The target was a KOW domain-containing protein, possibly just one domain of it: MTDKWWLNLRSGDKVYIVGDRRKNSGVATVLQNGKKYIHVVHEARALRVNKSSGRLEDYPKTLIYKSEKHHMVAVDARCQFAGMLQQLSDLHRDDSFIPTEEQLQALNLYLESLR

The starting nanobody, numbered sequentially rather than by an antibody scheme: QVQLQESGGGLVQAGGSLRLSCAASGSSISDYTVGWYRQAPGKEREFVAGINKLGSTDYADSVKGRFTISRDNAKNTVYLQMNSLKPEDTAVYYCAVSKLYSLRLLARYPSLWDYWGQGTQVTVSS

Co-folded model of the target and the binder:
């Protein structure tokens, strides 16, 4: 994710936080957008979003999202990517599959686009 | 933008078969997840079958084993083969497409389908 959309958040703006064993999924309200952290409140609990990553400081695996819909679309894209990886894995396991130079070049161009 | 045209509906006796077509124009159907929905009079529109961008399929429990969805990219068309038809299958059948991948997500949130066809009537007599 190269778009750091959270840098423009203001007091009163809403973000979506995905829950885990210690917190519920739901909407959080931005309190202030500080120098290093964006401070939010979720279920009456103050949390800090690290501005460099868009993740909660105290729950570093938790990304914030613009909304529940934004989260659902992101999960959908990750599911599609996982499906594509499985198809490539199946091709690799098929020892009768010999990729052409053109197919290898196309895959290399895609991989380069991700850097 | 994609336009969808359903066809293949009609009147059929119970136990019979029909094949519905959803022909796409304006875009390649292979870029979309495609679903079939149906709506009987006085009822909510319900999911019937879908095929995602990668070719994986899903079916409502009420049609599993009787209906088969397939895609023909050369004809830019998705088909719903309906066998062993029952009077309960009587409805207007709609096709829909989405850029999203997950059939589970689209079934849960039908408002995420981007485009819908006009529908084709299927009537199954006893």
């Amino acid at each position: 994710m190269t778009d750091k959309w959270w840098l423009n958040l203001r007091s009163g703006d809403k973000v979506y936080i995905v829950g885990d064993r210690r917190k519920n999924s739901g909407v959080a309200t931005v309190l202030q957008n500080g120098k290093k952290y964006i401070h939010v409140v979720h279920e009456a609990r103050a949390l800090r979003v690290n501005k460099s990553s868009g993740r909660l400081e105290d729950y570093p695996k938790t990304l914030i999202y613009k909304s529940e819909k934004h989260h659902m679309v992101a999960v959908d894209a990750r599911c599609q990517f996982a499906g594509m990886l499985q198809q490539l894995s199946d091709l690799h396991r098929d020892d009768s599959f010999i990729p052409t130079e053109e197919q290898l070049q196309a895959l290399n161009l895609y991989l380069e686009s991700l850097r | 933008q994609v336009q969808l045209q359903e066809s293949g509906g009609g009147l059929v006796q119970a136990g019979g078969s029909l094949r519905l077509s959803c022909a796409a124009s304006g875009s390649s159907i292979s870029d979309y997840t495609v679903g079939w929905y149906r709506q009987a009079p006085g009822k909510e529109r319900e999911f019937v079958a879908g095929i995602n961008k990668l070719g994986s399929t899903d079916y409502a429990d009420s049609v599993k084993g009787r209906f088969t969805i397939s895609r023909d990219n050369a004809k830019n068309t998705v088909y719903l083969q309906m066998n062993s038809l029952k009077p309960e299958d009587t409805a207007v059948y709609y096709c829909a497409v989405s850029k999203l991948y997950s059939l589970r997500l689209l079934a849960r949130y039908p408002s995420l389908w981007d485009y819908w066809g006009q529908g084709t009537q299927v009537t199954v007599s006893s």

Every structure and outcome here was computed, and none was confirmed by experiment.

The first candidate put phenylalanine in place of Leu100, which sat in the nanobody's CDR3 loop against the target's Val73 and Asp76. It was predicted to bind more tightly and became the working design. The ring kept both contacts and reached target Met72, as did the binder's Leu112, suggesting better coverage of this greasy patch.

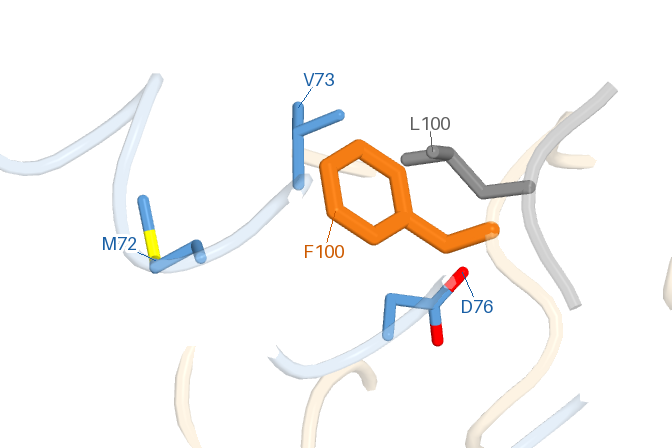
Phenylalanine (orange) in place of Leu100 (gray), with target Met72, Val73 and Asp76 (blue). Here and below, any dashes link polar atoms that lie close in one sampled model; the discussion ignores those that don't recur across predictions.

Next came lysine in place of Tyr101, a CDR3 residue that lay against target Cys79 and Gln80 and made a backbone hydrogen bond to Asp76. Computed binding went down sharply, and no reliable bound arrangement emerged. A flexible, charged chain was probably a poor substitute for the ring's packing surface.

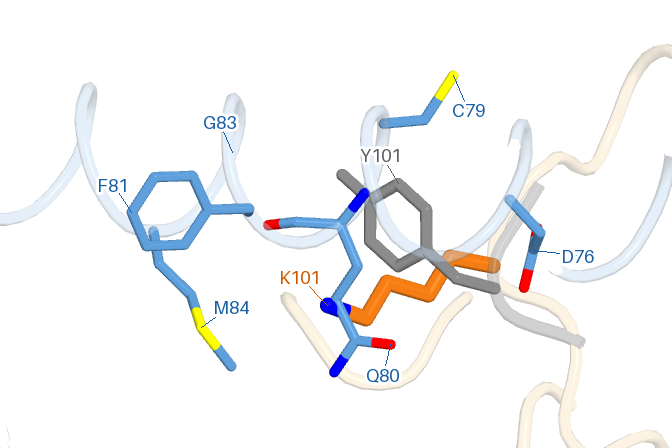
Lysine in place of Tyr101, overlaid on the earlier pose near target Asp76, Cys79 and Gln80.

Another candidate combined isoleucine in place of Leu54, asparagine in place of Tyr101, and phenylalanine in place of both Tyr109 and Leu112. Leu54, in CDR2, had touched target Gly83 and Met84, while the latter two met Met72. The modelled interface deteriorated badly. With no trustworthy complex to inspect, the blame could not be divided.

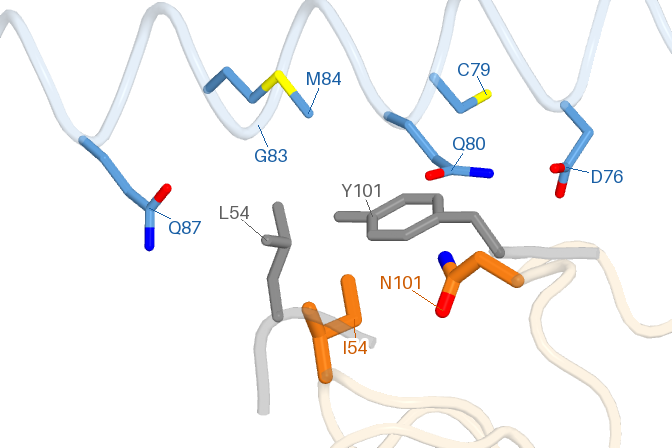
Asparagine at 101 and isoleucine at 54, with target Cys79, Gln80, Gly83 and Met84.

Threonine in place of CDR1's Asp31, which had no steady contact, came with leucine in place of Phe100, isoleucine in place of Ser102 and aspartate in place of Tyr109. Ser102 had made a backbone hydrogen bond to target Asp76. The set was predicted to be severely damaging. Crowding at 102 or a charge beside target Met72 could have contributed.

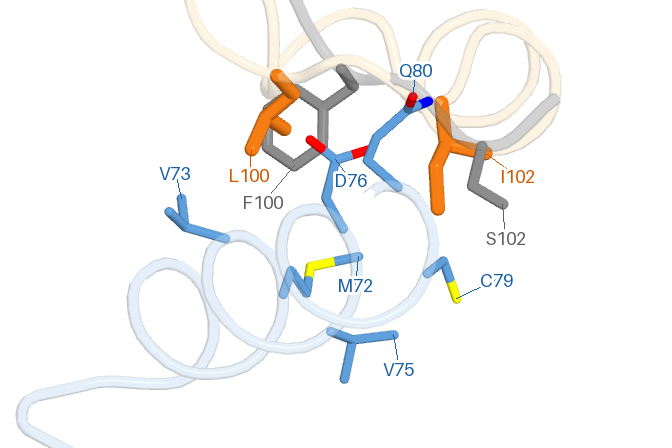
Leucine at 100 and isoleucine at 102, near target Met72, Val73 and Asp76.

Tyrosine in place of Phe100 and glutamate in place of Tyr101 changed neighbouring rings that lay along the target helix from Met72 to Gln80. This candidate was predicted to bind far more weakly. Glutamate may have both sacrificed packing and repelled the target's Asp76.

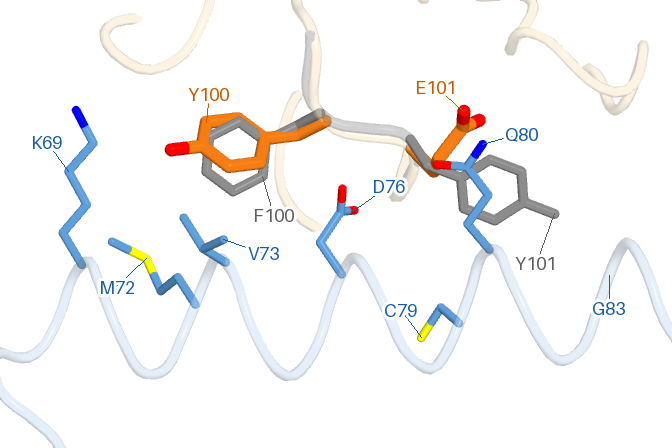
Tyrosine at 100 and glutamate at 101, overlaid on the earlier pose near target Met72, Asp76 and Gln80.

Leucine in place of Phe100 was then paired with asparagine in place of Ser102, both at positions touching target Asp76. Computed binding fell steeply, leaving no dependable pose. Since the starting design had docked with Leu100, asparagine was the likelier cause, perhaps because the loop needed a small residue there to hold its backbone in position.

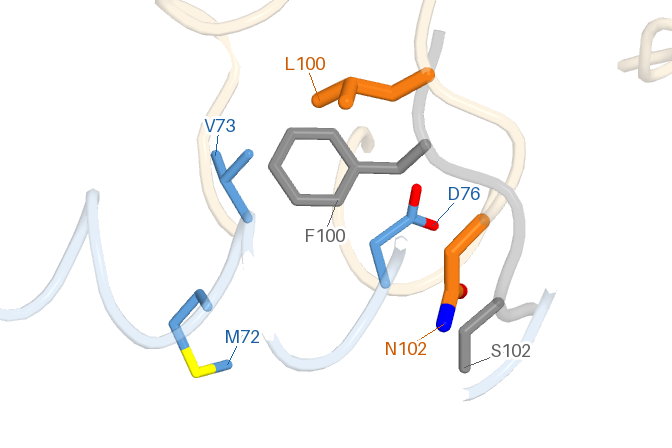
Leucine at 100 and asparagine at 102, beside target Met72, Val73 and Asp76.

A single mutation put tyrosine in place of Leu54, the binder's contact with target Gly83 and Met84. It was predicted to be highly damaging. No convincing complex formed, possibly because the ring was too large for the space leucine had occupied.

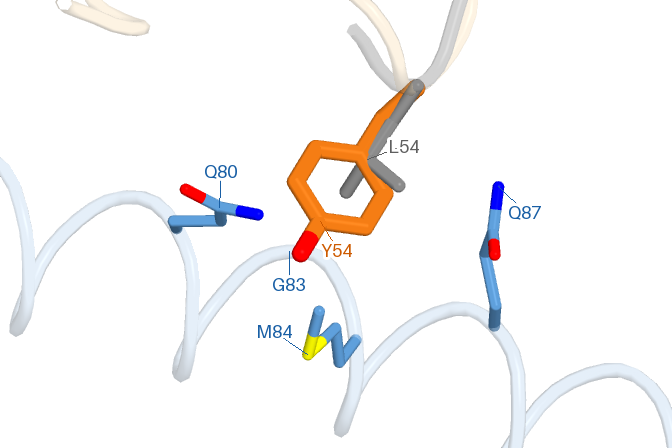
Tyrosine in place of Leu54, overlaid on the earlier pose near target Gly83 and Met84.

Aspartate in place of Tyr101 arrived with valine in place of Leu105, a CDR3 residue resting on target Met72. The modelled interface deteriorated greatly. An acid near the target's Asp76 was again a suspect, although the shorter valine might also have lost its reach.

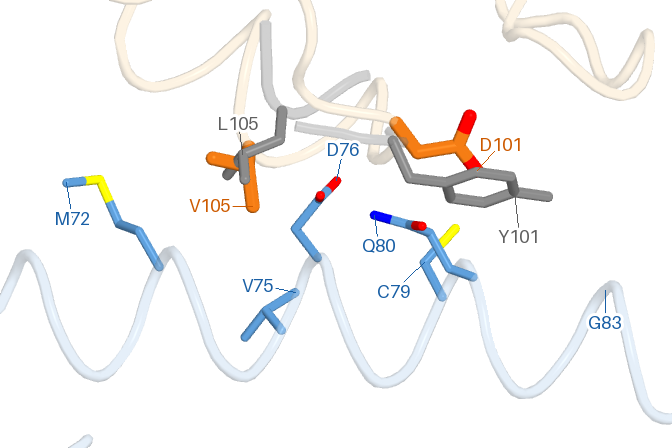
Aspartate at 101 and valine at 105, with target Met72, Asp76 and Cys79.

The next candidate carried tyrosine in place of Leu54, arginine in place of Phe100, phenylalanine in place of Ser102 and valine in place of Tyr109, altering contacts from target Met72 to Met84. Predicted binding was far weaker. Tyrosine at 54 had been damaging alone, so this said little about the others.

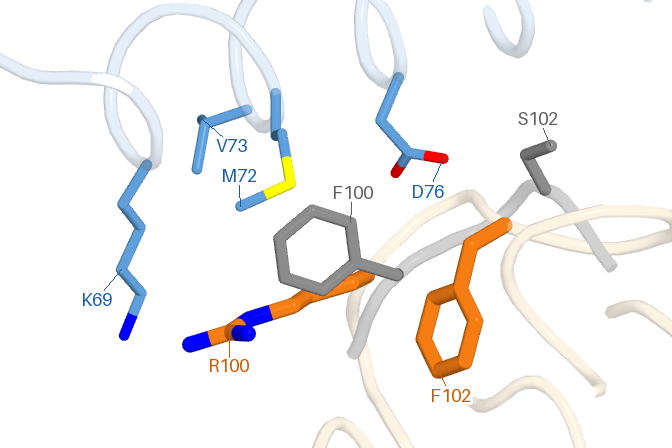
Arginine at 100 and phenylalanine at 102, overlaid on the earlier pose near target Met72, Val73 and Asp76.

Tryptophan in place of Lys99 changed a CDR3 residue that only grazed target Asp76. The mutation was predicted to be tolerated, with no real gain, and was not kept. Tryptophan also just brushed Asp76, so in this pose the position apparently had little to grip.

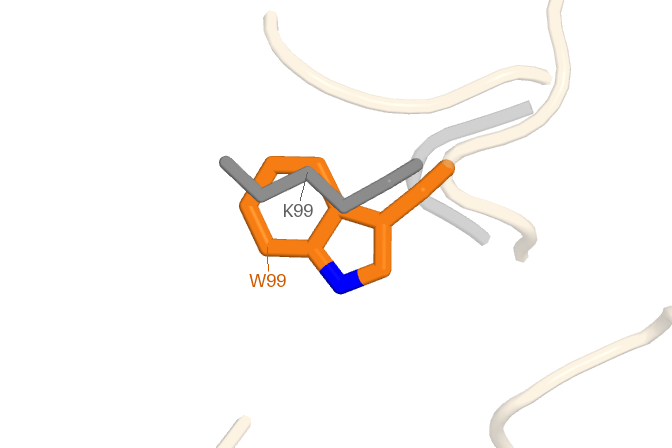
Tryptophan in place of Lys99, with no target residue close enough to draw.

Leucine in place of Phe100 and asparagine in place of Ser102 returned, joined by asparagine in place of Tyr109 and leucine in place of Pro110. Tyr109 had leaned on target Met72, whereas the proline had no lasting contact. Computed binding dropped heavily. The first pair had already been enough for such a loss, and the additions did not rescue it.

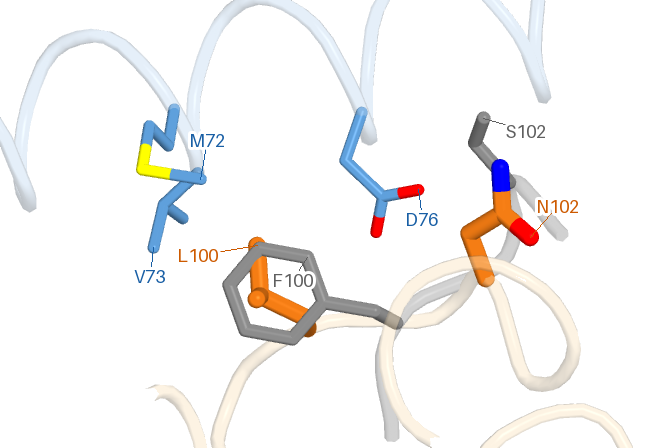
Leucine at 100 and asparagine at 102, with target Met72, Val73 and Asp76.

Tyrosine in place of Phe100, phenylalanine in place of Tyr101, valine in place of Leu105 and lysine in place of Tyr109 were tried together. All the old residues except Tyr101 had touched target Met72. The candidate was predicted to bind much more weakly, plausibly because the nonpolar cover around that methionine was disturbed from several sides.

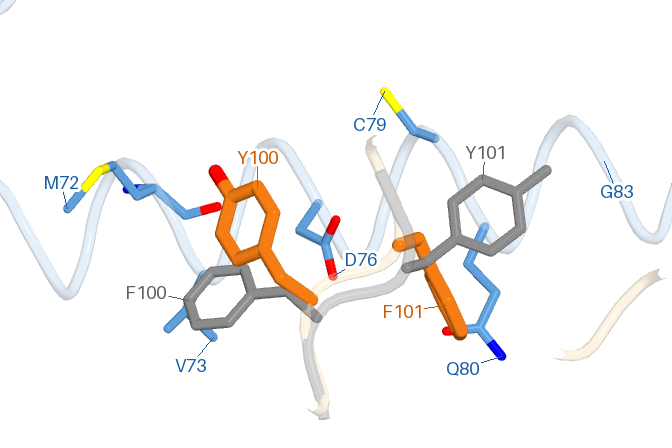
Phenylalanine at 101 and tyrosine at 100, overlaid on the earlier pose near target Met72, Asp76 and Cys79.

Phenylalanine in place of Tyr101 then appeared with arginine in place of Lys53, a CDR2 residue in marginal contact with target Gln80. Computed binding held about level, and the working design stayed. Arg53 hydrogen-bonded to Gln80, the binder's Ser102 met target Cys79, and Phe101 preserved tyrosine's contacts. The hydroxyl at 101 therefore seemed dispensable.

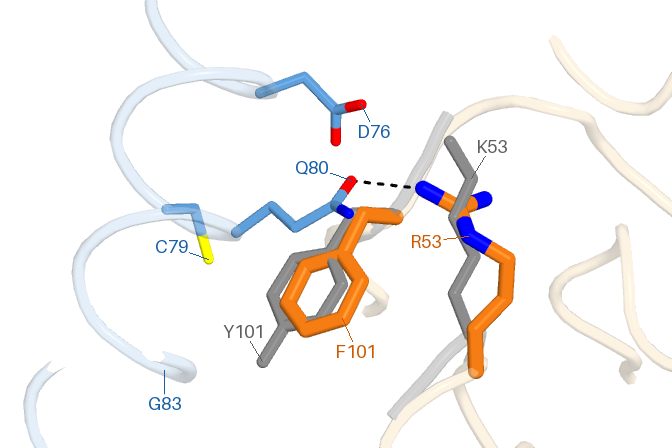
Phenylalanine at 101 and arginine at 53, near target Asp76, Cys79 and Gln80.

Threonine in place of Leu54 revisited the contact with target Gly83 and Met84. The modelled interface deteriorated. Threonine made no steady contact, probably being too short and polar to stand in for leucine against methionine.

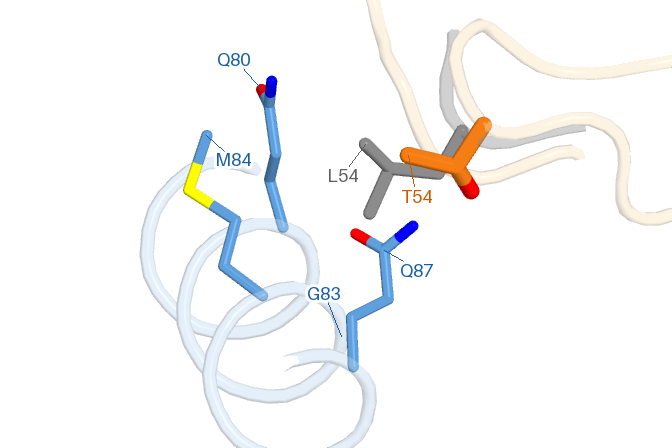
Threonine in place of Leu54, with target Gly83 and Met84.

Isoleucine in place of Leu54, valine in place of Phe100, phenylalanine in place of Tyr101 and asparagine in place of Leu105 changed side chains that packed between target Met72 and Met84. Together they were predicted to be very damaging. Phe101 had been tolerated elsewhere, so suspicion fell on thinner packing around Met72 or the altered branching at 54.

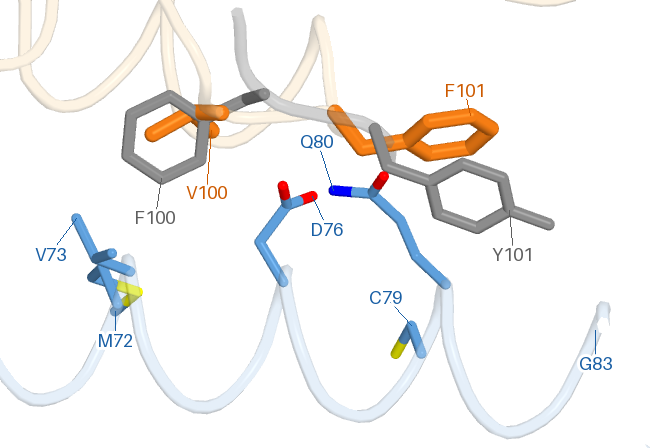
Phenylalanine at 101 and valine at 100, beside target Met72, Val73, Asp76 and Gln80.

Isoleucine in place of Tyr101, the ring against target Cys79 and Gln80, came with aspartate in place of Ser111, a CDR3 residue without a steady partner. Computed binding went up, and this became the working design. Ile101 retained tyrosine's contacts, while Asp111 formed a salt bridge with target Lys69.

The whole nanobody also shifted. Its Arg108 formed a salt bridge with target Glu68, its Lys99 gained a backbone hydrogen bond to Gln80, and its Leu105 reached Val73. Meanwhile the binder's Leu54 left Gly83 and Met84, and its Phe100 left Met72. Complementary charges may have outweighed the lost packing, though neither mutation was tested alone.

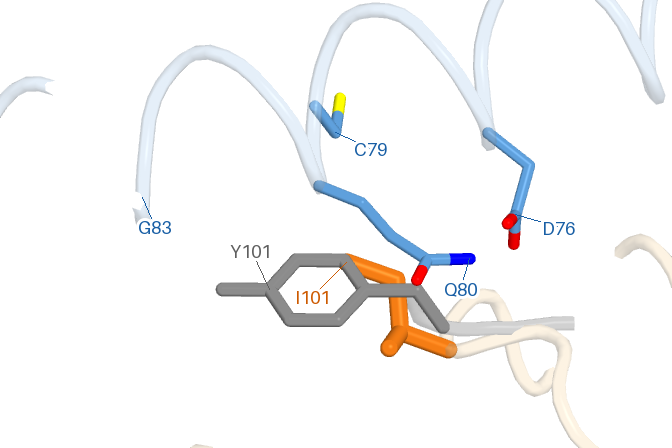
Isoleucine in place of Tyr101, with target Asp76, Cys79 and Gln80.

On that background came asparagine in place of Phe100, glutamine in place of Ile101, arginine in place of Ser102 and glutamate in place of Asp111. The first three had gathered around target Asp76, and Asp111 had paired with Lys69. The modelled interface deteriorated drastically, with no credible pose. Glutamate preserved the charge, so polar groups at the packing positions or bulk at 102 seemed likelier causes.

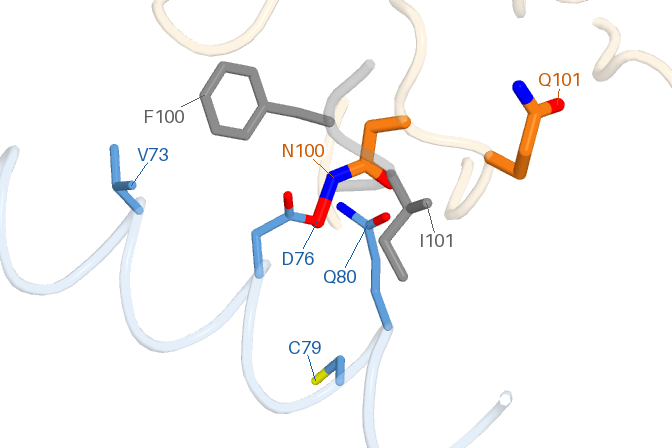
Asparagine at 100 and glutamine at 101, near target Val73, Asp76, Cys79 and Gln80.

Another candidate put serine in place of Asp31, leucine in place of Phe100, and tryptophan in place of both Lys99 and Tyr109. Asp31 had no stable partner, Lys99 had its backbone bond to target Gln80, and Phe100 rested on Val73 and Asp76. Tyr109 hydrogen-bonded to target Glu68 and lay against Lys69 and Met72. The combination was predicted to be advantageous and was kept.

Trp99 retained the backbone bond and added packing against target Val73 and Ala77, while Trp109 spread across Glu68, Lys69 and Met72 without tyrosine's hydrogen bond. Leu100 held the same partners as phenylalanine, and Ser31 stayed unengaged. The binder's Leu112 gained target Val73, but its Ile101 lost Cys79 and its Arg108 lost Met72. Tryptophan at 99 had made no difference earlier, so the shifted pose may have given it a surface to cover, although no single mutation could take the credit.

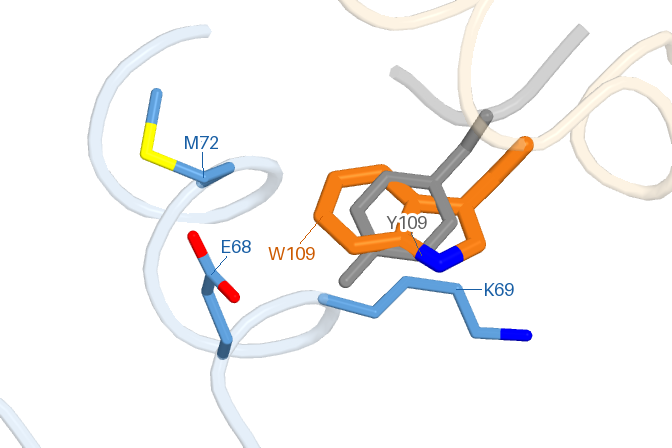
Tryptophan in place of Tyr109, with target Glu68, Lys69 and Met72.

That candidate was the best overall, predicted to bind far more tightly than the starting nanobody, with moderate confidence in its modelled interface: QVQLQESGGGLVQAGGSLRLSCAASGSSISSYTVGWYRQAPGKEREFVAGINKLGSTDYADSVKGRFTISRDNAKNTVYLQMNSLKPEDTAVYYCAVSWLISLRLLARWPDLWDYWGQGTQVTVSS

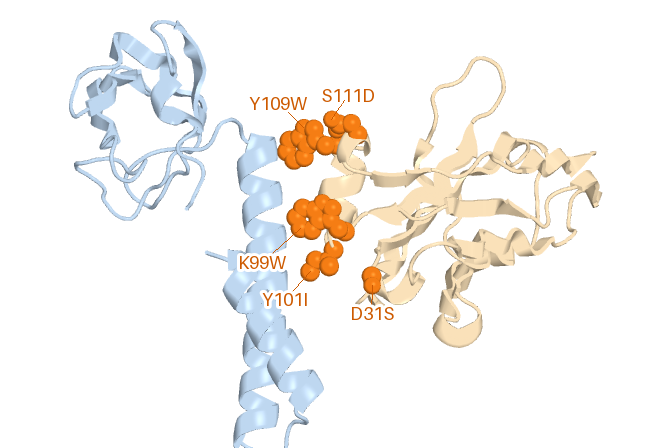
The final complex, with the target pale blue, the binder pale orange and side chains that differ from the start as orange spheres.

Against this target, the predictions favored a CDR3 that covered the helical stretch from Glu68 to Gln80. Nonpolar binder side chains did most of the covering: Trp99 on Val73 and Ala77, Trp109 over Glu68, Lys69 and Met72, and leucines at 100, 105 and 112 around Val73. Position 101 accommodated tyrosine, phenylalanine or isoleucine, and both it and the small Ser102 made backbone hydrogen bonds to target Asp76. Polar partners secured the ends, with the binder's Arg108 and Asp111 opposite Glu68 and Lys69, and its Lys53 hydrogen-bonded to Gln80.

The predictions disfavored charged or amide side chains at binder position 101, anything larger than serine at 102, and shorter or more polar replacements around target Met72, although most of that evidence came from combined mutations. While position 54 touched the target, leucine was preferred to tyrosine or threonine. Such preferences may depend on the pose, since one shift took Leu54 out of the interface and brought position 99 into it.